# Side-chain swaps in a minibinder against a TfoX N-terminal domain

The target is a bacterial TfoX N-terminal domain-containing protein.

Target sequence: MDKAIEGFHDYVMNDVLGDVRGVTSKKMFGGYGIYKNGTIFALIVDNGELYFKVDEELKEKFKKAGSEPFVYTGHKTKKATEMPYWLLPEKVMEDPDELQEWVEDSVAVSKKSKK

Starting binder: QDVNFSGMTYRDLERYAYEIEDELYAMVKEMFGGGVSPEVARRMVEDAIEDLYAEWREYKRAEREAAAQ

A model of the two together, with the target as the first chain:
Amino acid sequence: MDKAIEGFHDYVMNDVLGDVRGVTSKKMFGGYGIYKNGTIFALIVDNGELYFKVDEELKEKFKKAGSEPFVYTGHKTKKATEMPYWLLPEKVMEDPDELQEWVEDSVAVSKKSKK
Amino acid sequence: QDVNFSGMTYRDLERYAYEIEDELYAMVKEMFGGGVSPEVARRMVEDAIEDLYAEWREYKRAEREAAAQ
């Protein structure tokens, strides 16, 4: 695993999400899953970027902010699949009050998708 | 998960890959739920296992090169 991804994970957990309560992480597929009170809401992908979980409605907010989806490309083919996680805008990442709102939005999406 | 390849033979790797396959599918479900097709889930798991084998081969190559210096 790239040392840059580990450094970014530390930055995300300690600085970006440092004031968000109940946040934990778990290594997943060469990156990290990020949870609030046991509910996954974000991913750090092996490209070193932070993505938040969205549904069809929430992704419009991300689009308006200039975000893009996490796209998975398989090893054997160039077939790209748009995943239900969108890049957290850097502007939001740097604004603690706005970040809290976006975290709660993605947590709510994740709770709705659980059965 | 971080894997310690030290002392691991190819047969040990095969056994480990077999044991973690269900855990990898559970991770895909946890991350995405029903937001990805079964085919995409299978592809992700297969790719992760291929990466595991590639990492093991790289570890063994680096180990061999270090011993030759």

All structures and binding outcomes here are computed predictions, not laboratory measurements.

## Trial 1

The starting binder, the first working design, receives E30->D/F32->M. In helix 1, E30 forms a salt bridge with target K26, touches M28 and hydrogen-bonds to Y35. In the following loop, F32 lies against target L43, M83, P84 and Y85.

The pair is predicted to be tolerated, but is not kept. D30 retains only the bond to target Y35, and M32 only the M83 contact. New contacts from binder M31 and M44 may offset the losses.

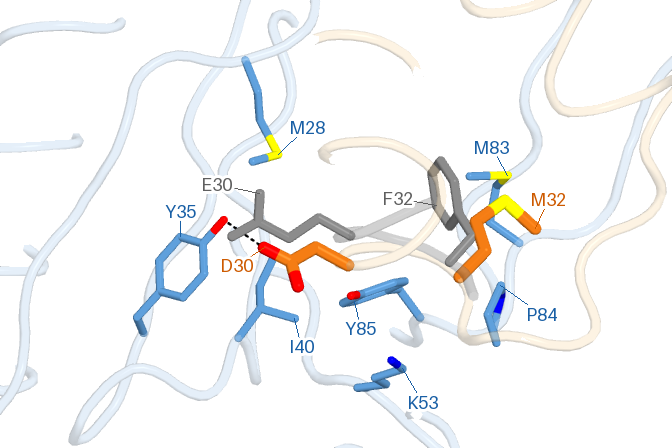
E30->D/F32->M near target Y35 and M83, with old side chains gray, new ones orange and target residues blue. Dashes in these pictures mark polar contacts in a single prediction; the text counts only contacts that most of the models share.

## Trial 2

D2->E/M27->I alters an N-terminal aspartate paired with target K27 and a helix 1 methionine resting on target F29.

The variant is a poorer predicted binder. E2 has no lasting partner, and I27 only grazes target K26 and M28. Either the lost salt bridge or the branched side chain's failure to reach target F29 could be responsible.

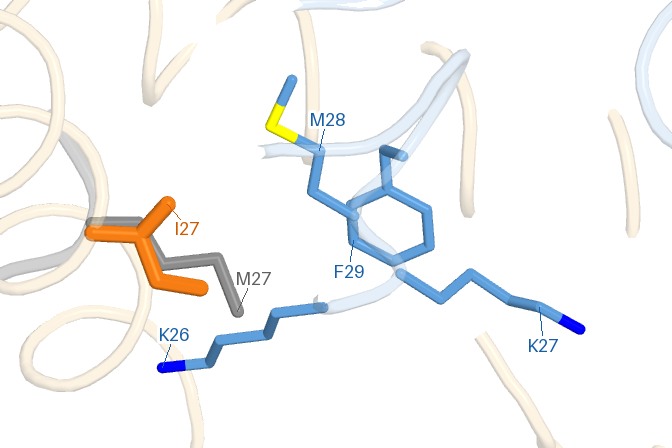
M27->I beside target K26, M28 and F29.

## Trial 3

E30->A/F32->K replaces the glutamate that engages target K26 and Y35, and the ring lying on the patch around target M83.

The modelled interaction gets far weaker, and no reliable binding arrangement emerges. Alanine cannot make glutamate's polar contacts, and lysine brings charge to a largely nonpolar surface, so both may contribute.

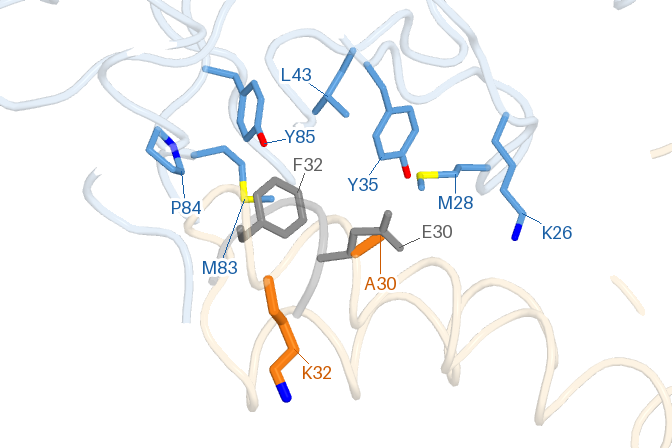
E30->A/F32->K with target K26, Y35, M83 and Y85.

## Trial 4

L24->P/F32->M changes a helix 1 leucine touching target F29, along with the loop phenylalanine beside target M83.

The result scores far below the working design and cannot be placed on the target with confidence. Since M32 is tolerated in trial 1, suspicion falls on proline, which lacks the backbone NH needed within a helix.

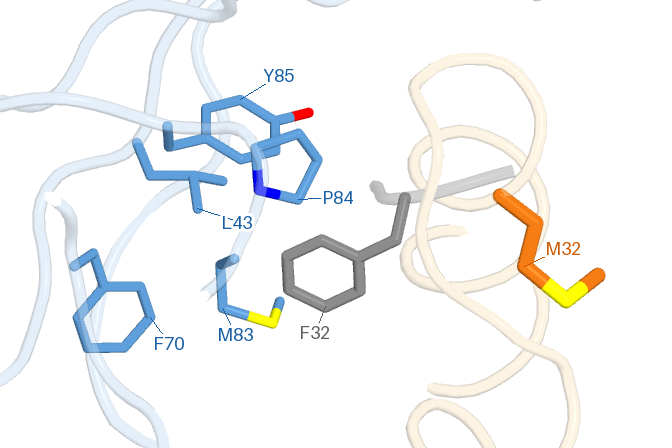
F32->M near target L43, M83, P84 and Y85.

## Trial 5

In D2->N/E30->R/M31->Y/F32->Y, the outgoing acids pair with target K27 and K26. Binder M31 nestles among target M28, F29 and L43, and binder F32 covers the neighboring patch.

The combination is predicted to be severely damaging, leaving the bound position uncertain. Arginine may repel target K26 and the tyrosines may crowd the surface, but these effects cannot be separated.

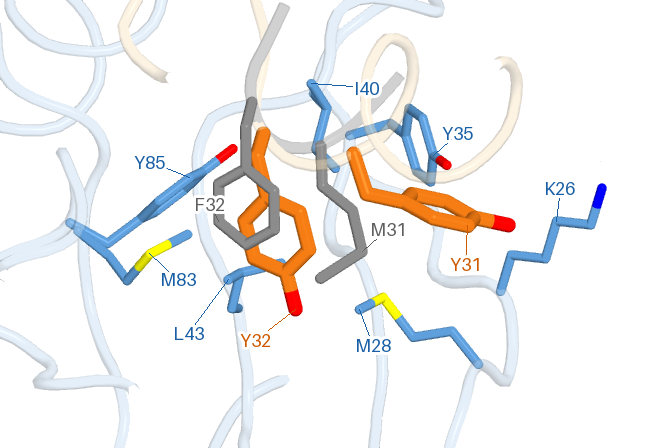
M31->Y/F32->Y with target M28, L43, M83 and Y85.

## Trial 6

L24->E/D47->G involves both helices. L24 contacts target F29, while D47, in helix 2, hydrogen-bonds to target Y72 and the H75 backbone.

This is expected to hurt greatly, and no dependable complex is obtained. Plausibly, a charge is unwelcome beside the aromatic ring, while glycine removes hydrogen bonds and loosens its helix.

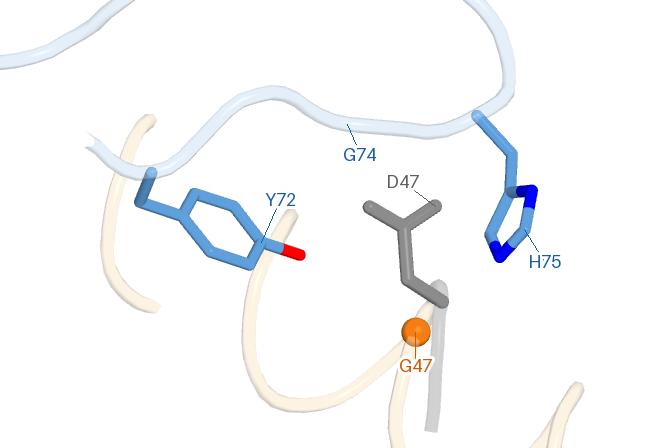
D47->G beside target Y72, G74 and H75.

## Trial 7

M27->Q/F32->L exchanges the methionine on target F29 and the phenylalanine spanning target L43, M83, P84 and Y85.

This better predicted binder becomes the working design. Q27 lies along target M28 and F29, and L32 keeps target M83 and P84. Binder M31 gains packing with target Y85 and a backbone hydrogen bond to K53, while binder M44 reaches target M83. A smaller residue at 32 may let neighbors settle closer, although the same gains bring no net benefit in trial 1.

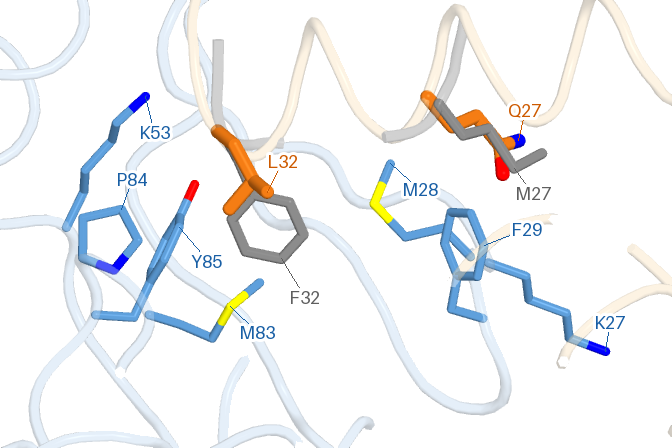
M27->Q/F32->L with target M28, F29, M83 and P84.

## Trial 8

In Q1->S/R43->E, the terminal glutamine has no stable contact, and the helix 2 arginine only brushes target Y72 and T77.

The modelled interaction gets stronger, and both swaps are carried forward. E43 fits against target Y72, G74 and T77 and hydrogen-bonds to T77, though some contacts with target H75 lapse. S1 remains free, making E43 the likelier contributor. An acid may also suit this lysine-rich target loop.

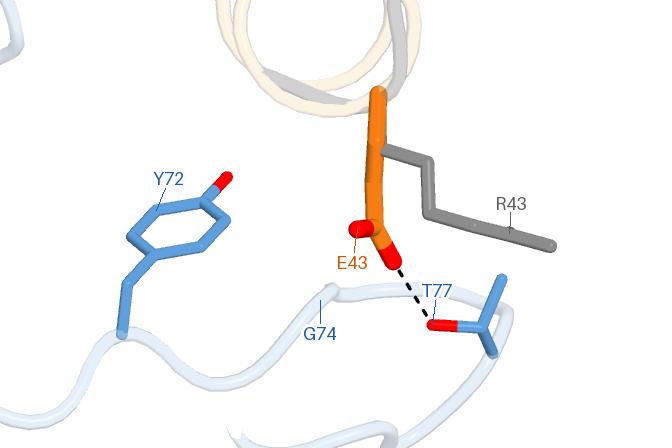
R43->E beside target Y72, G74 and T77.

## Trial 9

V28->L/G33->D enlarges a helix 1 valine on target F29 and a loop glycine skimming target K53 and S113.

The variant scores level with the working design, which stays. L28 still meets target F29, D33 rests on target S113, and binder E50 pairs with target K76. Binder M31 loses its bond to target K53 and its packing with Y85, perhaps cancelling the gains.

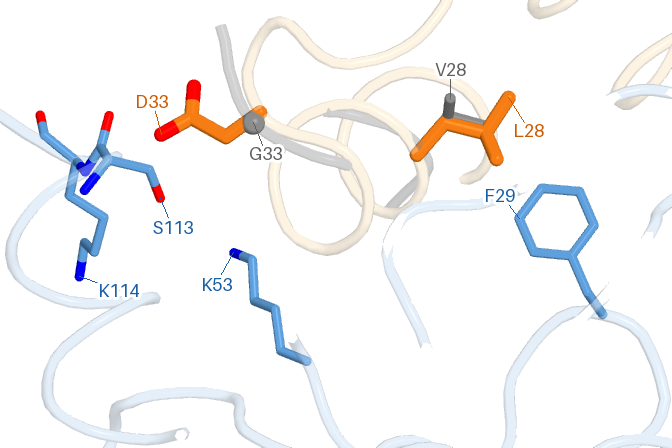
V28->L/G33->D with target F29, K53 and S113.

## Trial 10

L13->V/R15->A shortens two helix 1 residues that make no regular contact with the target.

Predicted binding is essentially unchanged, and the swaps are set aside. Neither replacement reaches the target, which probably explains the indifference.

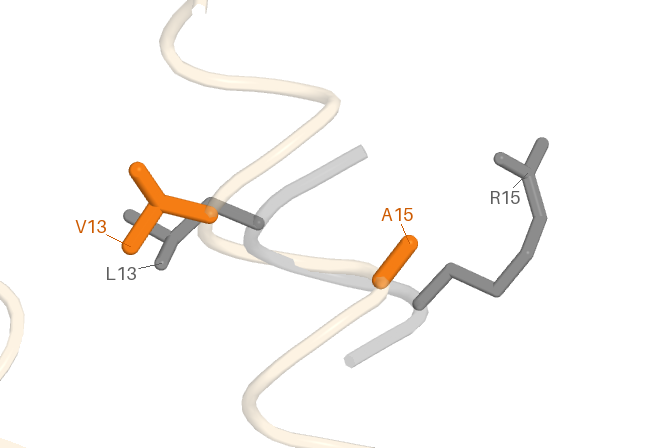
L13->V/R15->A, with no target residue close enough to draw.

## Trial 11

E43->D/D51->N modifies helix 2, where E43 meets target Y72, G74 and T77, and D51 lightly touches target H75.

The swaps are predicted to be tolerated, and the working design stands. D43 keeps only its packing and hydrogen bond with target T77, and N51 remains marginal. An acid bonded to that threonine may be what matters most at position 43.

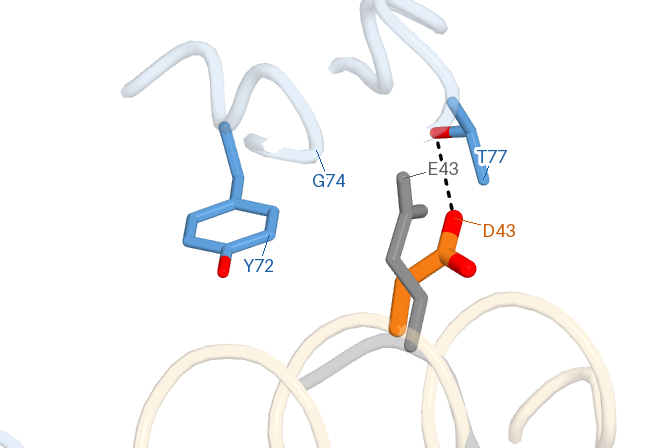
E43->D near target Y72, G74 and T77.

## Trial 12

M31->V/D51->H replaces the methionine lodged among target M28, F29, L43 and Y85, and the aspartate at the edge of target H75.

The pair is expected to hurt. V31 preserves the backbone hydrogen bonds but misses target F29, and H51 has no steady partner. Binder L24 also leaves target F29, and binder E30 loses its salt bridge. Valine is probably too short here, although H51 may share the blame.

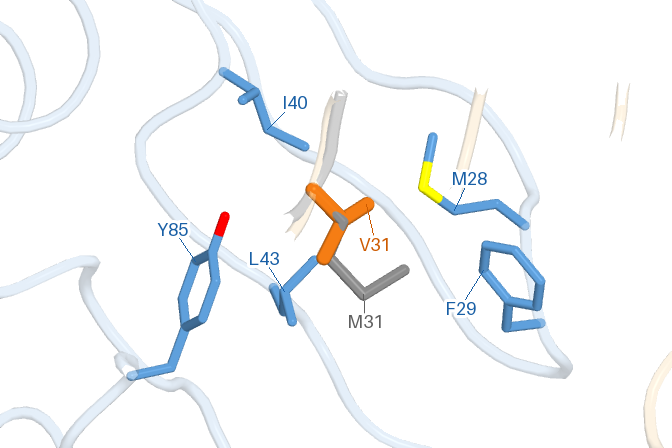
M31->V among target M28, F29, L43 and Y85.

## Trial 13

Q27->L/L32->F changes the glutamine along target M28 and F29, and returns the leucine on target M83 and P84 to phenylalanine.

The design scores below the working design. L27 keeps the same partners and F32 regains target L43 and Y85, while binder M31 loses its packing with Y85. The ring may compete with that methionine for space, but the contacts do not clearly explain the decline.

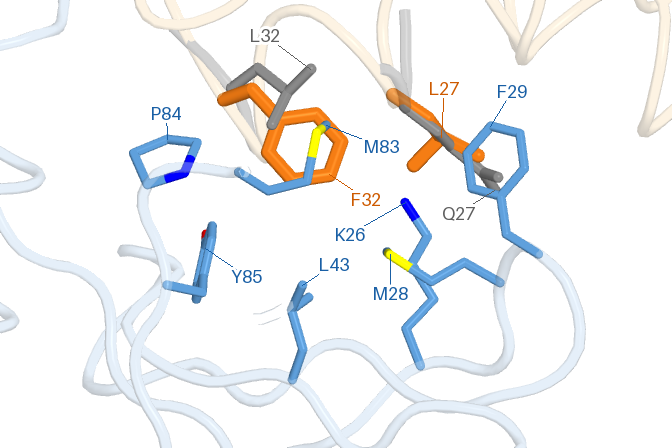
Q27->L/L32->F with target M28, F29, M83 and Y85.

## Trial 14

Q27->F/G33->H/E43->K/E50->H spans both helices and the loop. Q27 contacts target M28 and F29, and E43 bonds to target T77. Binder G33 only grazes target K53 and S113, as E50 does target H75 and K76.

The outcome is a far poorer predicted binder. H33 hydrogen-bonds with target S113 and K114, but binder F27 and M31 both lose target F29, and K43 forfeits the T77 bond. These losses, with added positive charge near target lysines, probably outweigh the new bonds.

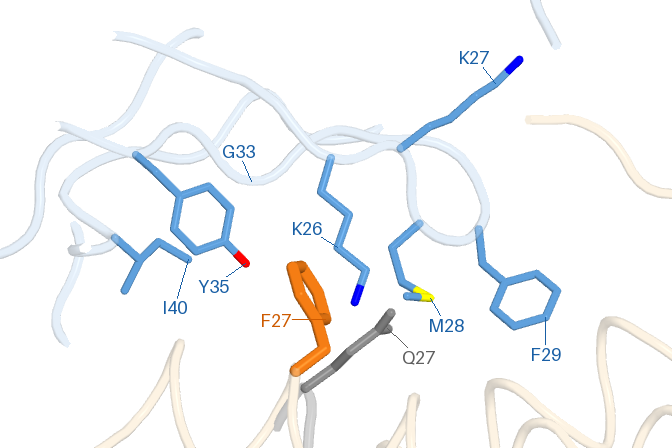
Q27->F near target M28, F29 and G33.

## Trial 15

V40->I/E50->A concerns two helix 2 residues in glancing contact, V40 with target T81 and E50 with target H75 and K76.

The modelled interaction holds steady, and neither swap is adopted. I40 sits more fully against target T81, while A50 has no stable contact. Both changes may be too peripheral to matter, or they may cancel.

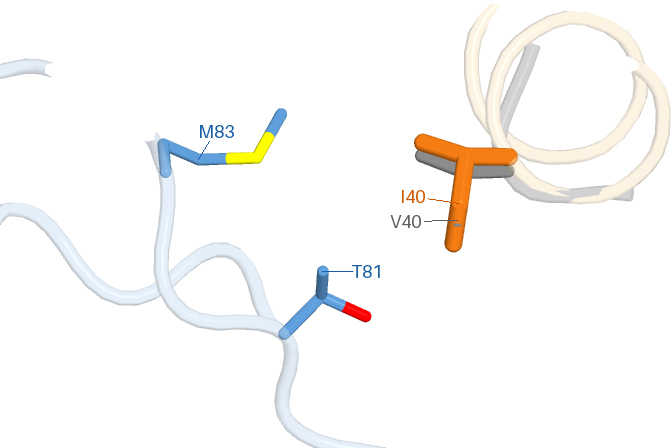
V40->I beside target T81 and M83.

## Trial 16

In G33->D/G35->S/A41->K/E50->D, binder G33 skims target K53 and S113, and E50 skims target H75 and K76. Loop residue G35 and helix 2 residue A41 have no consistent partner.

The set is predicted to be advantageous and joins the working design. D33 and D50 form salt bridges with target K53 and K76 respectively, S35 brushes target P84, and K41 stays free. Binder E23 takes over the salt bridge to target K26 from E30. Charge pairing is a plausible cause, yet D33 brings no net gain in trial 9, where it lacks this bridge, and no single swap can be credited.

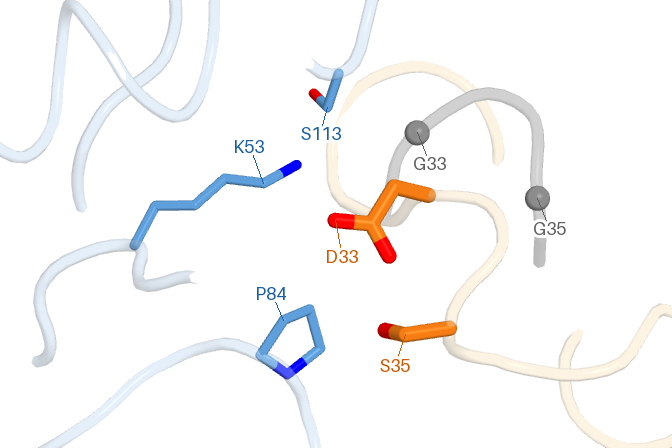
G33->D/G35->S with target K53, P84 and S113.

## Trial 17

S6->K/Y10->E puts charges in the N-terminal loop and helix 1, at positions without sustained target contact.

The effect on predicted binding is neutral, so the working design remains. Binder D33 now touches target P84, but neither new residue engages the target, suggesting that both lie outside the interface.

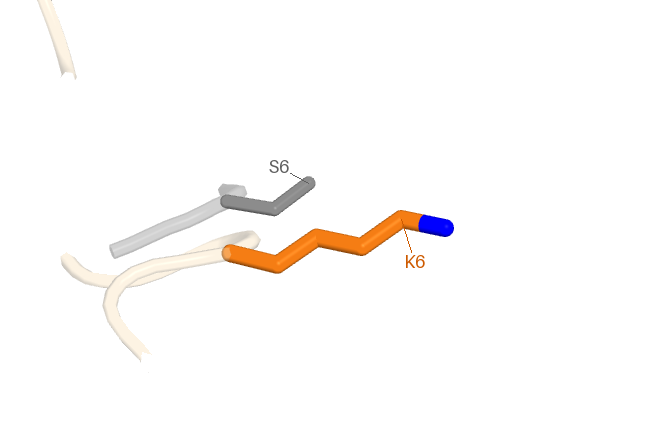
S6->K, with no target residue near enough to show.

## Trial 18

E23->D/V40->D/E43->P/A48->I alters the helix 1 partner of target K26 and three helix 2 residues, which touch target T81, T77 and F29 respectively.

The modelled interaction gets much weaker. D40 finds target K79, but D23 loses its salt bridge and P43 makes no hydrogen bond to target T77. I48 still touches target F29, while binder Q27, V28 and M31 all leave it. The bulkier isoleucine may displace them, and proline may distort helix 2.

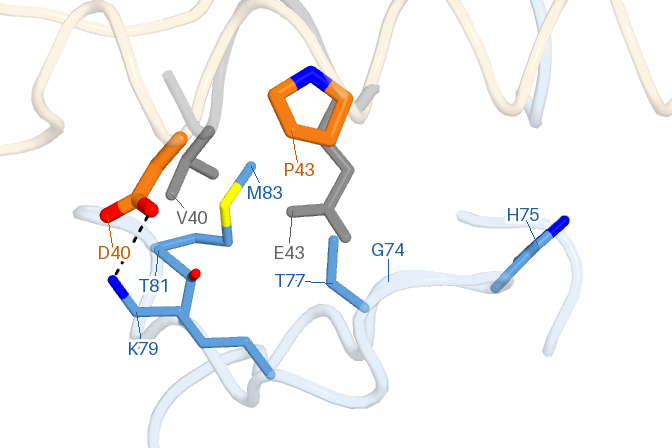
V40->D/E43->P near target T77, K79 and T81.

## The resulting design

The best design carries Q1->S/M27->Q/F32->L/G33->D/G35->S/A41->K/R43->E/E50->D, from trials 7, 8 and 16. It is a far better predicted binder than the start, with a confidently modelled interface.

Final binder: SDVNFSGMTYRDLERYAYEIEDELYAQVKEMLDGSVSPEVKREMVEDAIDDLYAEWREYKRAEREAAAQ

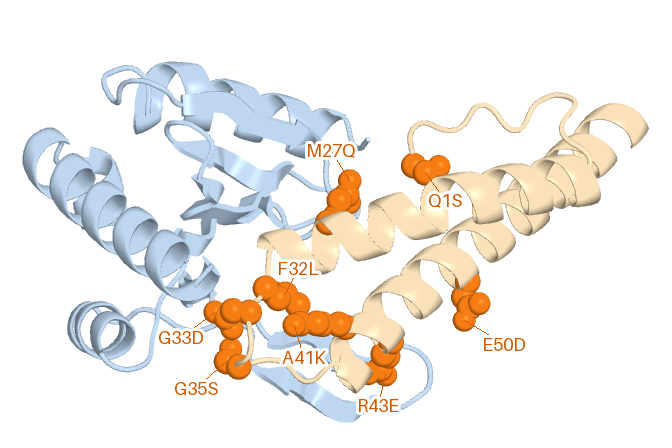
The final complex, with the target pale blue, the binder pale orange and side chains changed from the start as orange spheres.

## What this target asks of a binder

The predictions favor a largely nonpolar enclosure for target F29, made of binder L24, Q27, an aliphatic residue at 28, a long, flexible M31 and a small A48. Beside it, leucine at 32 suits target M83 and P84, at least in combination with Q27.

Around this core, they favor acidic binder residues. D2, E23, D33 and D50 pair with target K27, K26, K53 and K76 respectively, while E30, E43 and D47 accept hydrogen bonds from target Y35, T77 and Y72. Binder positions 6, 10, 13 and 15 appear permissive.

Although the evidence comes from combined swaps, the predictions argue against proline or glycine at helical contact sites, charge at 24 or 32, positive residues at 30 or 43, and changes in size that pull helix 1 away from target F29.